# Side-chain replacements in an antibody Fv against a DUF1659 protein

The target is a DUF1659 domain-containing protein from Enterococcaceae.

Target sequence: MEKIFDSKKSILTFKAVGDDKPRKQTLANLKESATDENILDLGDIFDSLAPKDEPLERLSIVNTHHYDM

Starting Fv, numbered sequentially along each chain: VH: EVQLVQSGAEVKKPGASVKVSCKASGYTFWVDFDHWVRQAPGQGLEWIGGILSDYSVLKYRQKFQGRVTMTADTSTSTVYMELSSLRSEDTAVYYCARYFYDPDTGRFIMGFAVWGQGTLVTVSS VL: DVQVTQSPSSLSASVGDRVTITCRSSQSLLSSSGRNRLSWYLHKPGKAPQLLIYEASNRASGVPDRFSGSGSGTDFTLTISSLQPEDFATYYCMQALRMPYTFGQGTKVEIK

The predicted pose of the binder on its target:
Amino acid sequence: MEKIFDSKKSILTFKAVGDDKPRKQTLANLKESATDENILDLGDIFDSLAPKDEPLERLSIVNTHHYDM
Amino acid sequence: EVQLVQSGAEVKKPGASVKVSCKASGYTFWVDFDHWVRQAPGQGLEWIGGILSDYSVLKYRQKFQGRVTMTADTSTSTVYMELSSLRSEDTAVYYCARYFYDPDTGRFIMGFAVWGQGTLVTVSS
Amino acid sequence: DVQVTQSPSSLSASVGDRVTITCRSSQSLLSSSGRNRLSWYLHKPGKAPQLLIYEASNRASGVPDRFSGSGSGTDFTLTISSLQPEDFATYYCMQALRMPYTFGQGTKVEIK
């Protein structure tokens, strides 16, 4: 029985402005082989697009796998 | 290795538009971050804008806003830059460039690691 | 906009000399991840620019080890430890902390 890869994505959360909810950007369809360093580098690219007062605050990585029973 | 090949030189009159293409070949990463940079005669390098087509992200330097349009055709791995209302000061060599994941080193290169050969655009009366 | 300023604008040097070029930013180039978003390029007439150094100090693939980068925050240096005839070129720093990305004005290196 083998663990089977389904998907990998990252969720970028930017600093909230005032009382607003934090803005989020999803990086979907990451390859299984993408390293944490690769994903952090993508985060830096998106941080360079962000307004000065809304820098990247959190980067989350979501991996989904399944077993066929 | 990734190569960027640009369309050929153009001669235009003031007020016209030009559209330069940049085709990528070889290995590509799932996220391509393409940029346009120009150099006018006797001047330094000037960033025009960038496109991250997989996420529909597009940014231009403000001085070009309203005159420049960047688009991507992922089916042909080609990025385009169109500059309208041309002036003589738009005479320059235009380069495409990209950030790059290097499969040989396993590193994500956080700089313009790959450049097209350049396209001379001449705007003259 | 983040501005970067190079010094000197030009220099003349002999083969074998140590050459130092500086780049100063109007604000810190440290990203949220603590990495300096500063890169160095070599540009010769009629050729595309070439990446030398990224993230202040990392040498790009295929770049000779006589090229090195140093500095952090606002002050950065490109060093060529022993200048070679093929190093005649104009050198640019570029910040990529905030769009619009900006280049320094360039440093022309002439070899006698």

All structures and binding outcomes described here are computed predictions, not measurements.

## 1. Heavy-chain Met110 to Gln

Met110, in CDR-H3, rests against Asp41 and Ile45 on a target helix. According to the prediction, the Gln variant binds no differently from the starting design, which remains the current lead. Gln only grazes target Asp41 and Asp44, and heavy-chain Phe108 loses contact with target Leu42. The methionine's packing thus appears dispensable.

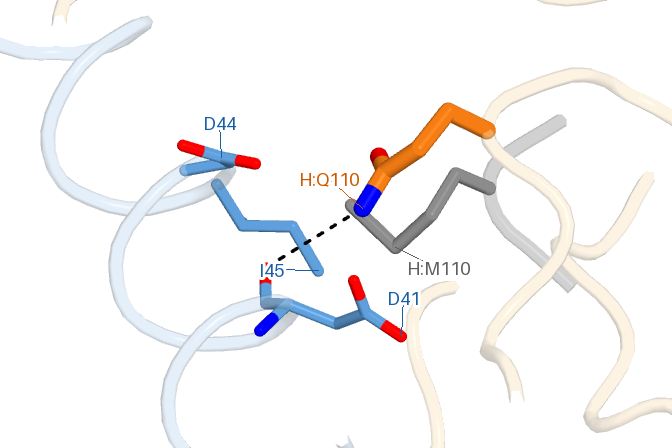
Heavy-chain Met110 (gray) to Gln (orange), with target Asp41, Asp44 and Ile45 in blue. In every panel, a dashed line is a polar contact in that particular model; only those that persist from model to model count as bonds in the text.

## 2. Heavy-chain Phe108 to Ile

Phe108, also in CDR-H3, touches target Asp41 and Leu42. With Ile in place, predicted binding stays level, and Phe is kept. Ile meets target Asp41 and Ile45, and its backbone hydrogen-bonds to Asp41. A branched aliphatic group seems to cover this helix about as well as a ring.

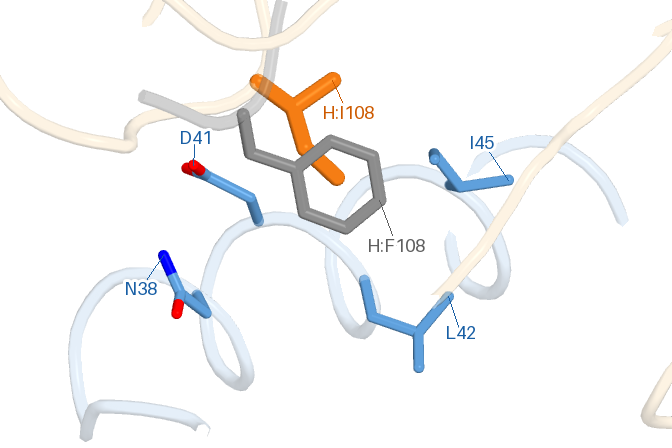
Heavy-chain Phe108 to Ile, with target Asn38, Asp41, Leu42 and Ile45.

## 3. Heavy-chain Tyr55 to Ser

Tyr55, in CDR-H2, lies against target Leu27 and Phe46 and hydrogen-bonds to the backbone of target Ala28. One would expect the Ser variant to bind more weakly than the current lead, so Tyr stays. The variant cannot be placed reliably on the target, leaving its contacts unknown. Serine is probably too small and polar to cover the two hydrophobic side chains.

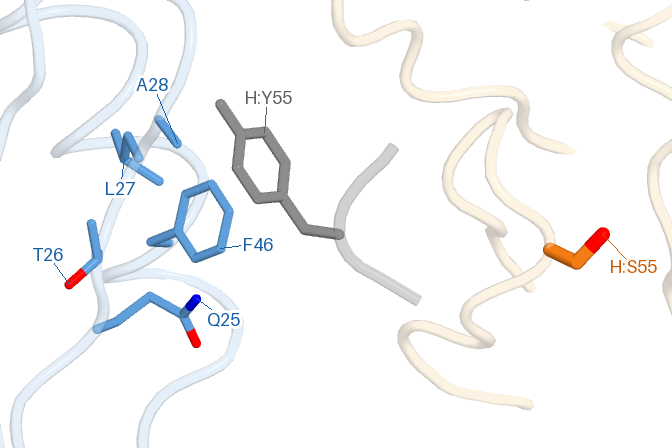
Heavy-chain Tyr55 to Ser, overlaid on the earlier design's pose, with target Leu27, Ala28 and Phe46.

## 4. Heavy-chain Trp30 to Lys

Trp30, in CDR-H1, contacts Leu30, Lys31 and Ala34 in a target loop. The Lys variant is modelled as equivalent to the current lead and is not retained. Lys touches target Asn29, while heavy-chain Phe29 gains contact with target Ala34 and Asn38, perhaps compensating for the missing indole. Light-chain Arg98 loses its salt bridge to target Asp47.

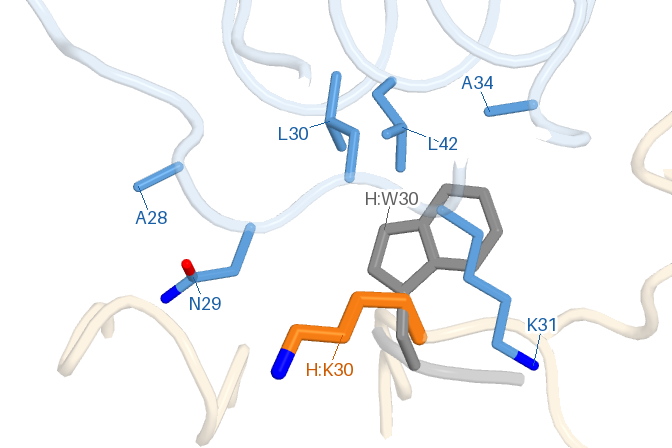
Heavy-chain Trp30 to Lys, with target Asn29, Leu30, Lys31 and Ala34.

## 5. Light-chain Arg98 to Val

Arg98, in CDR-L3, forms a salt bridge with target Asp47 and hydrogen-bonds to that residue's backbone. The prediction has the Val variant binding no differently from the current lead, which keeps Arg. Val merely brushes target Ser48. The charge pair may contribute little, as is common where water competes for both partners.

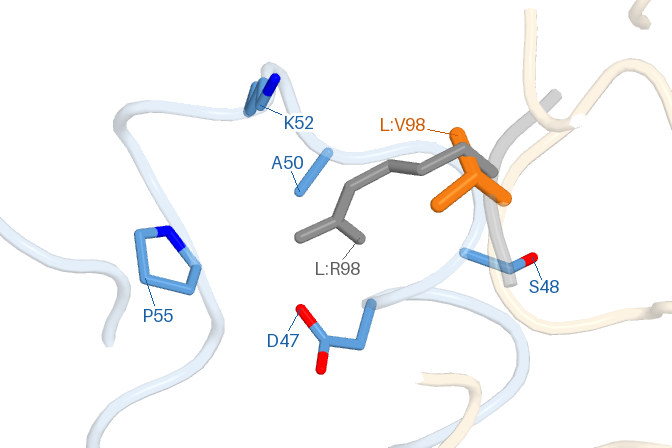
Light-chain Arg98 to Val, with target Asp47, Ser48 and Ala50.

## 6. Heavy-chain Tyr55 to Val

This replacement puts a small hydrophobic group where Tyr55 meets target Leu27, Ala28 and Phe46. With Val in place, computed binding falls, and Tyr is kept. Val reaches only Phe46, and heavy-chain Phe108 loses contact with target Leu42. Hydrophobicity alone seems insufficient without the reach to span target Leu27 and Phe46.

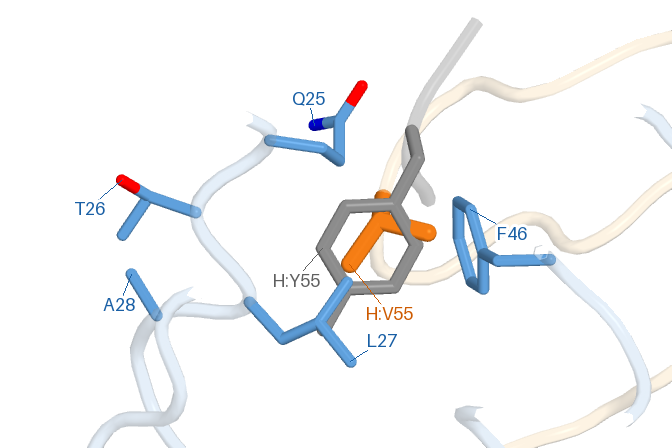
Heavy-chain Tyr55 to Val, with target Leu27, Ala28 and Phe46.

## 7. Heavy-chain Trp30 to Arg

Here a long, charged side chain replaces the indole beside target Leu30, Lys31 and Ala34. One would expect the Arg variant to bind about as tightly as the current lead, which is unchanged. Arg trades the packing for a hydrogen bond to the backbone of target Asn29. Together with the Lys variant, this suggests that the loop accommodates long basic side chains as well as an aromatic one.

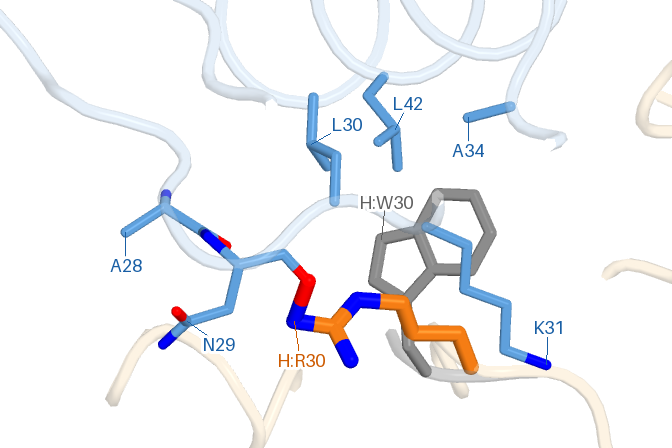
Heavy-chain Trp30 to Arg, with target Asn29, Leu30, Lys31 and Ala34.

## 8. Heavy-chain Val57 to Phe

Val57, in CDR-H2, touches target Leu49 at the end of the helix. The Phe variant is modelled as a compromised binder and is dropped. The ring contacts both target Phe46 and Leu49, but light-chain Arg37 loses its packing against target Asp44, and light-chain Arg98 its salt bridge to target Asp47. The extra bulk may shift how the Fv sits on the helix.

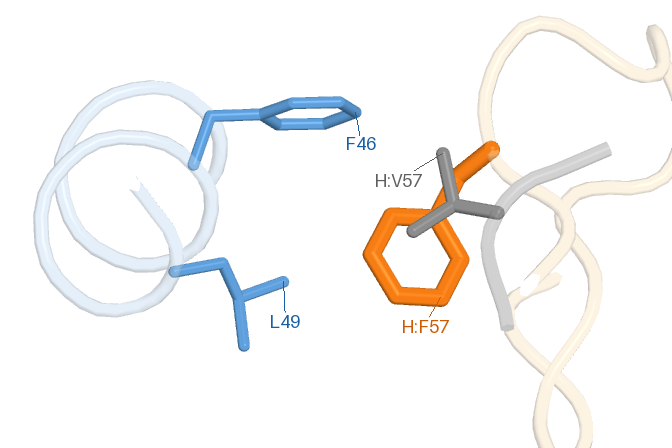
Heavy-chain Val57 to Phe, with target Phe46 and Leu49.

## 9. Heavy-chain Gly106 to Asn

Gly106, in CDR-H3, makes only glancing contact with target Asn38. According to the prediction, the Asn variant binds better than the current lead, and it takes over that role. Asn lightly touches target Thr35 and Asn38, too little to explain the gain. One possibility is that replacing the flexible glycine steadies the loop.

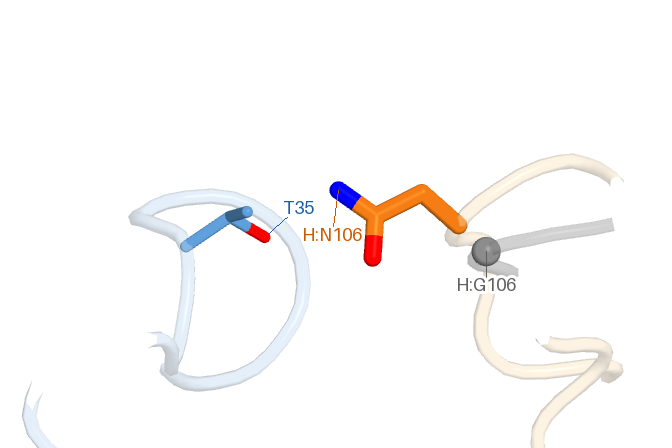
Heavy-chain Gly106 to Asn, with target Thr35.

## 10. Light-chain Leu97 to Val

Leu97, in CDR-L3, scarcely reaches target Ser48. With Val in place, predicted binding rises, and the replacement joins heavy-chain Asn106 in the current lead. Val's own contact is just as marginal. Elsewhere, heavy-chain Trp30 now touches target Asn38, light-chain Ser31 touches target Asp44, and the backbone of light-chain Ser33 hydrogen-bonds to that aspartate. The benefit is probably indirect, with the smaller side chain letting the loops settle differently.

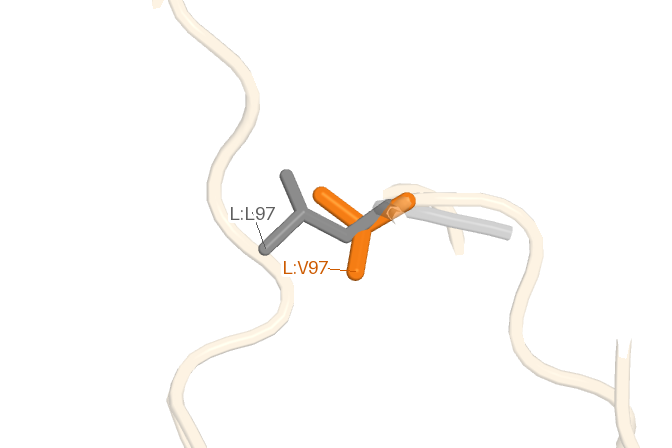
Light-chain Leu97 to Val, with no target residue close enough to be drawn.

## 11. Light-chain Ser33 to Lys

Ser33, in CDR-L1, hydrogen-bonds to target Asp44 through both its backbone and its hydroxyl. One would expect the Lys variant to bind more weakly than the current lead, so Ser stays. Lys forms salt bridges with target Glu37 and Asp41 and lies along Leu40 and Asp44, while heavy-chain Tyr101 gains contact with target Asn38. Both hydrogen bonds to Asp44 disappear, however, and they may be worth more than charge pairs made by a flexible side chain.

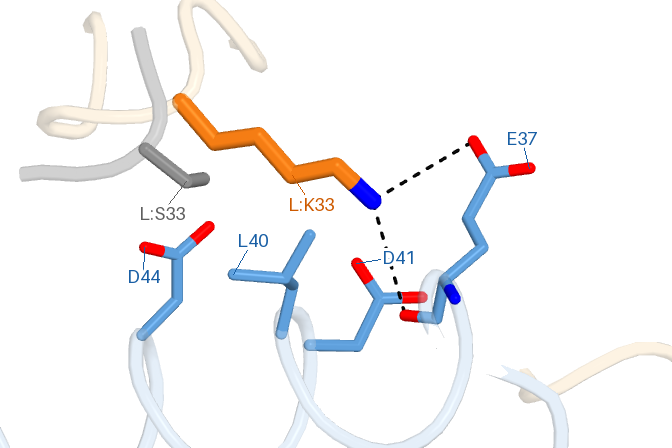
Light-chain Ser33 to Lys, with target Glu37, Leu40, Asp41 and Asp44.

## 12. Heavy-chain Asn106 to Ser

In the current lead, the backbone of Asn106 hydrogen-bonds to target Asn38. The Ser variant is modelled as an equivalent binder, and Asn is kept. Ser preserves the bond, although heavy-chain Trp30 loses contact with target Asn38. This fits a position where the backbone matters more than the choice between small polar side chains.

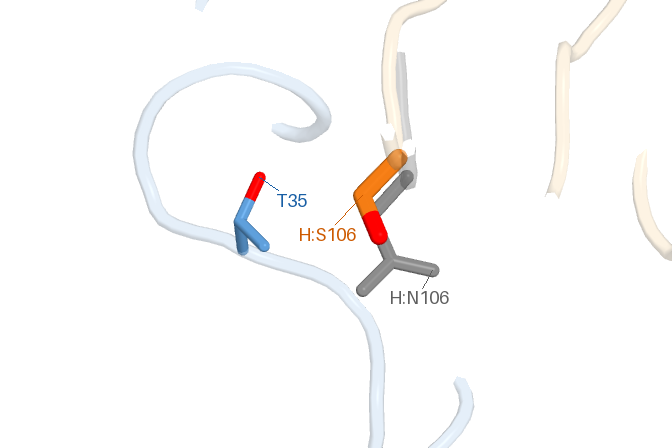
Heavy-chain Asn106 to Ser, with target Thr35.

## 13. Heavy-chain Tyr55 to Thr

Tyr55 still spans target Leu27 and Phe46 and bonds to the backbone of Ala28. According to the prediction, the Thr variant binds worse than the current lead, and it is set aside. Thr makes no lasting contact with the target. The heavy-chain Phe108 backbone gains a hydrogen bond to target Asp41, but heavy-chain Trp30 leaves target Asn38 and light-chain Arg35 loses a salt bridge to target Glu37. Like Ser and Val, Thr appears too short.

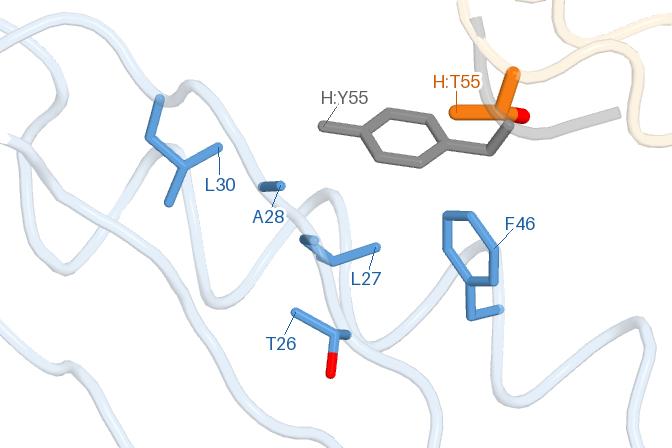
Heavy-chain Tyr55 to Thr, with target Leu27, Ala28, Leu30 and Phe46.

## 14. Heavy-chain Phe108 to Ile

This replacement recurs in the current lead, where Phe108 contacts target Asn38, Asp41 and Leu42. With Ile in place, computed binding stays level, and Phe remains. Ile keeps the Asp41 and Leu42 contacts, again suggesting that hydrophobic bulk suffices here without a ring.

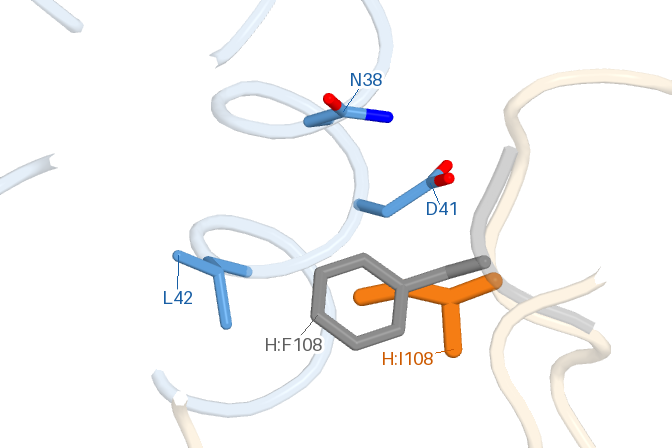
Heavy-chain Phe108 to Ile, with target Asn38, Asp41 and Leu42.

## 15. Heavy-chain Tyr55 to Phe

Tyr55 contacts target Leu27 and Phe46 and hydrogen-bonds to the Ala28 backbone, and Phe lacks only its hydroxyl. One would expect this variant to bind about as tightly as the current lead, which keeps Tyr. Phe loses the hydrogen bond but covers target Leu27, Leu30 and Phe46.

Elsewhere, heavy-chain Phe29 replaces Trp30 against target Asn38. Light-chain Ser32 gains hydrogen bonds to target Asp47 and Leu56, while its neighbours Ser31 and Ser33 each lose an interaction with target Asp44. Set beside the three smaller replacements at heavy-chain position 55, the result points to the ring as the important feature.

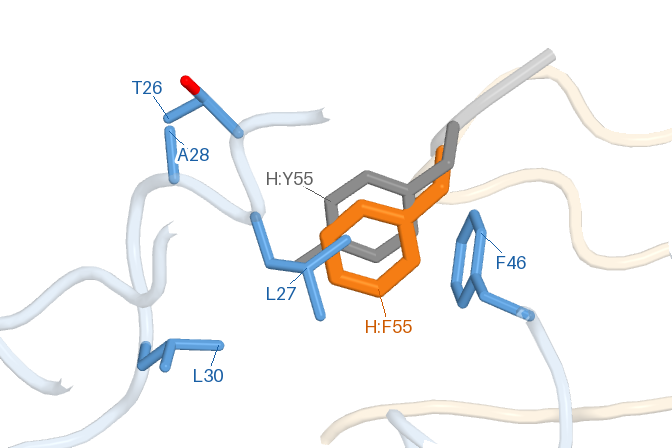
Heavy-chain Tyr55 to Phe, with target Leu27, Ala28, Leu30 and Phe46.

## 16. Light-chain Ser32 to Phe

Ser32, in CDR-L1, hydrogen-bonds to target Asp47. The Phe variant is modelled as an improved binder and becomes the current lead. Phe nestles against target Leu40, Leu56, Glu57, Arg58 and Leu59, and its backbone hydrogen-bonds to target Asp44. Light-chain Ser33 gains contact with target Leu40, heavy-chain Tyr101 touches and hydrogen-bonds to target Asn38, and heavy-chain Arg107 loses contact with target Glu37. Burying the leucine-rich surface between helix and strand probably outweighs the serine's lost hydrogen bond.

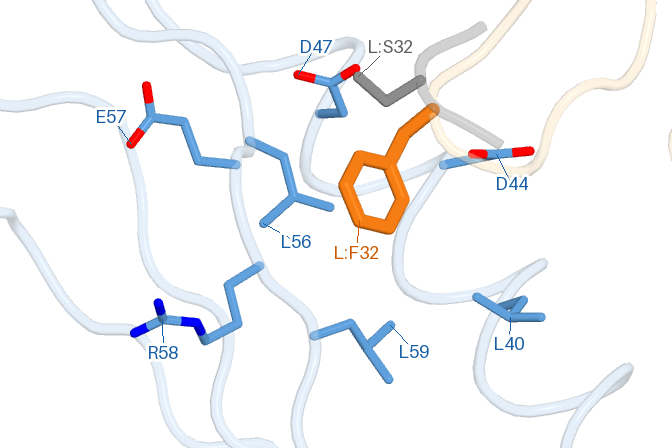
Light-chain Ser32 to Phe, with target Leu40, Asp44, Asp47 and Leu56 through Leu59.

## The final design

The best design overall carries heavy-chain Gly106 to Asn, light-chain Leu97 to Val and light-chain Ser32 to Phe. It is predicted to bind far better than the starting Fv, and its interface is modelled with confidence.

Final Fv: VH: EVQLVQSGAEVKKPGASVKVSCKASGYTFWVDFDHWVRQAPGQGLEWIGGILSDYSVLKYRQKFQGRVTMTADTSTSTVYMELSSLRSEDTAVYYCARYFYDPDTNRFIMGFAVWGQGTLVTVSS VL: DVQVTQSPSSLSASVGDRVTITCRSSQSLLSFSGRNRLSWYLHKPGKAPQLLIYEASNRASGVPDRFSGSGSGTDFTLTISSLQPEDFATYYCMQAVRMPYTFGQGTKVEIK

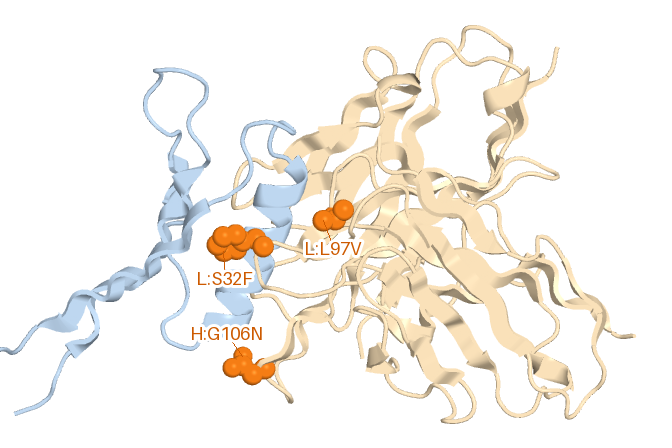
The final complex, with the target pale blue, the Fv pale orange and the side chains that differ from the start as orange spheres.

## What the predictions favor for this target

The modelled interface centres on the target helix from Glu37 to Leu49. Heavy-chain Phe33, Tyr99, Phe108 and Met110 gather around target Ile45. The light chain supplies polar partners, with Arg35 facing target Asp41, Ser31 and Ser33 facing target Asp44, and Met99 and Tyr101 hydrogen-bonding to target Ser48.

The predictions favor aromatic rings at two flanking hydrophobic patches: Tyr or Phe at heavy-chain 55, over target Leu27 and Phe46, and Phe at light-chain 32, against target Leu40, Leu56 and Leu59. They also favor compact residues elsewhere, namely Ser at light-chain 33, Val at light-chain 97 and heavy-chain 57, and Asn or Ser in place of Gly at heavy-chain 106. Heavy-chain 30, 108 and 110 and light-chain 98 tolerate the replacements tried, with no predicted gain.

The changes to avoid, by these predictions, are shortening heavy-chain 55, putting a bulky ring at heavy-chain 57, and trading the hydrogen bonds between light-chain Ser33 and target Asp44 for lysine salt bridges.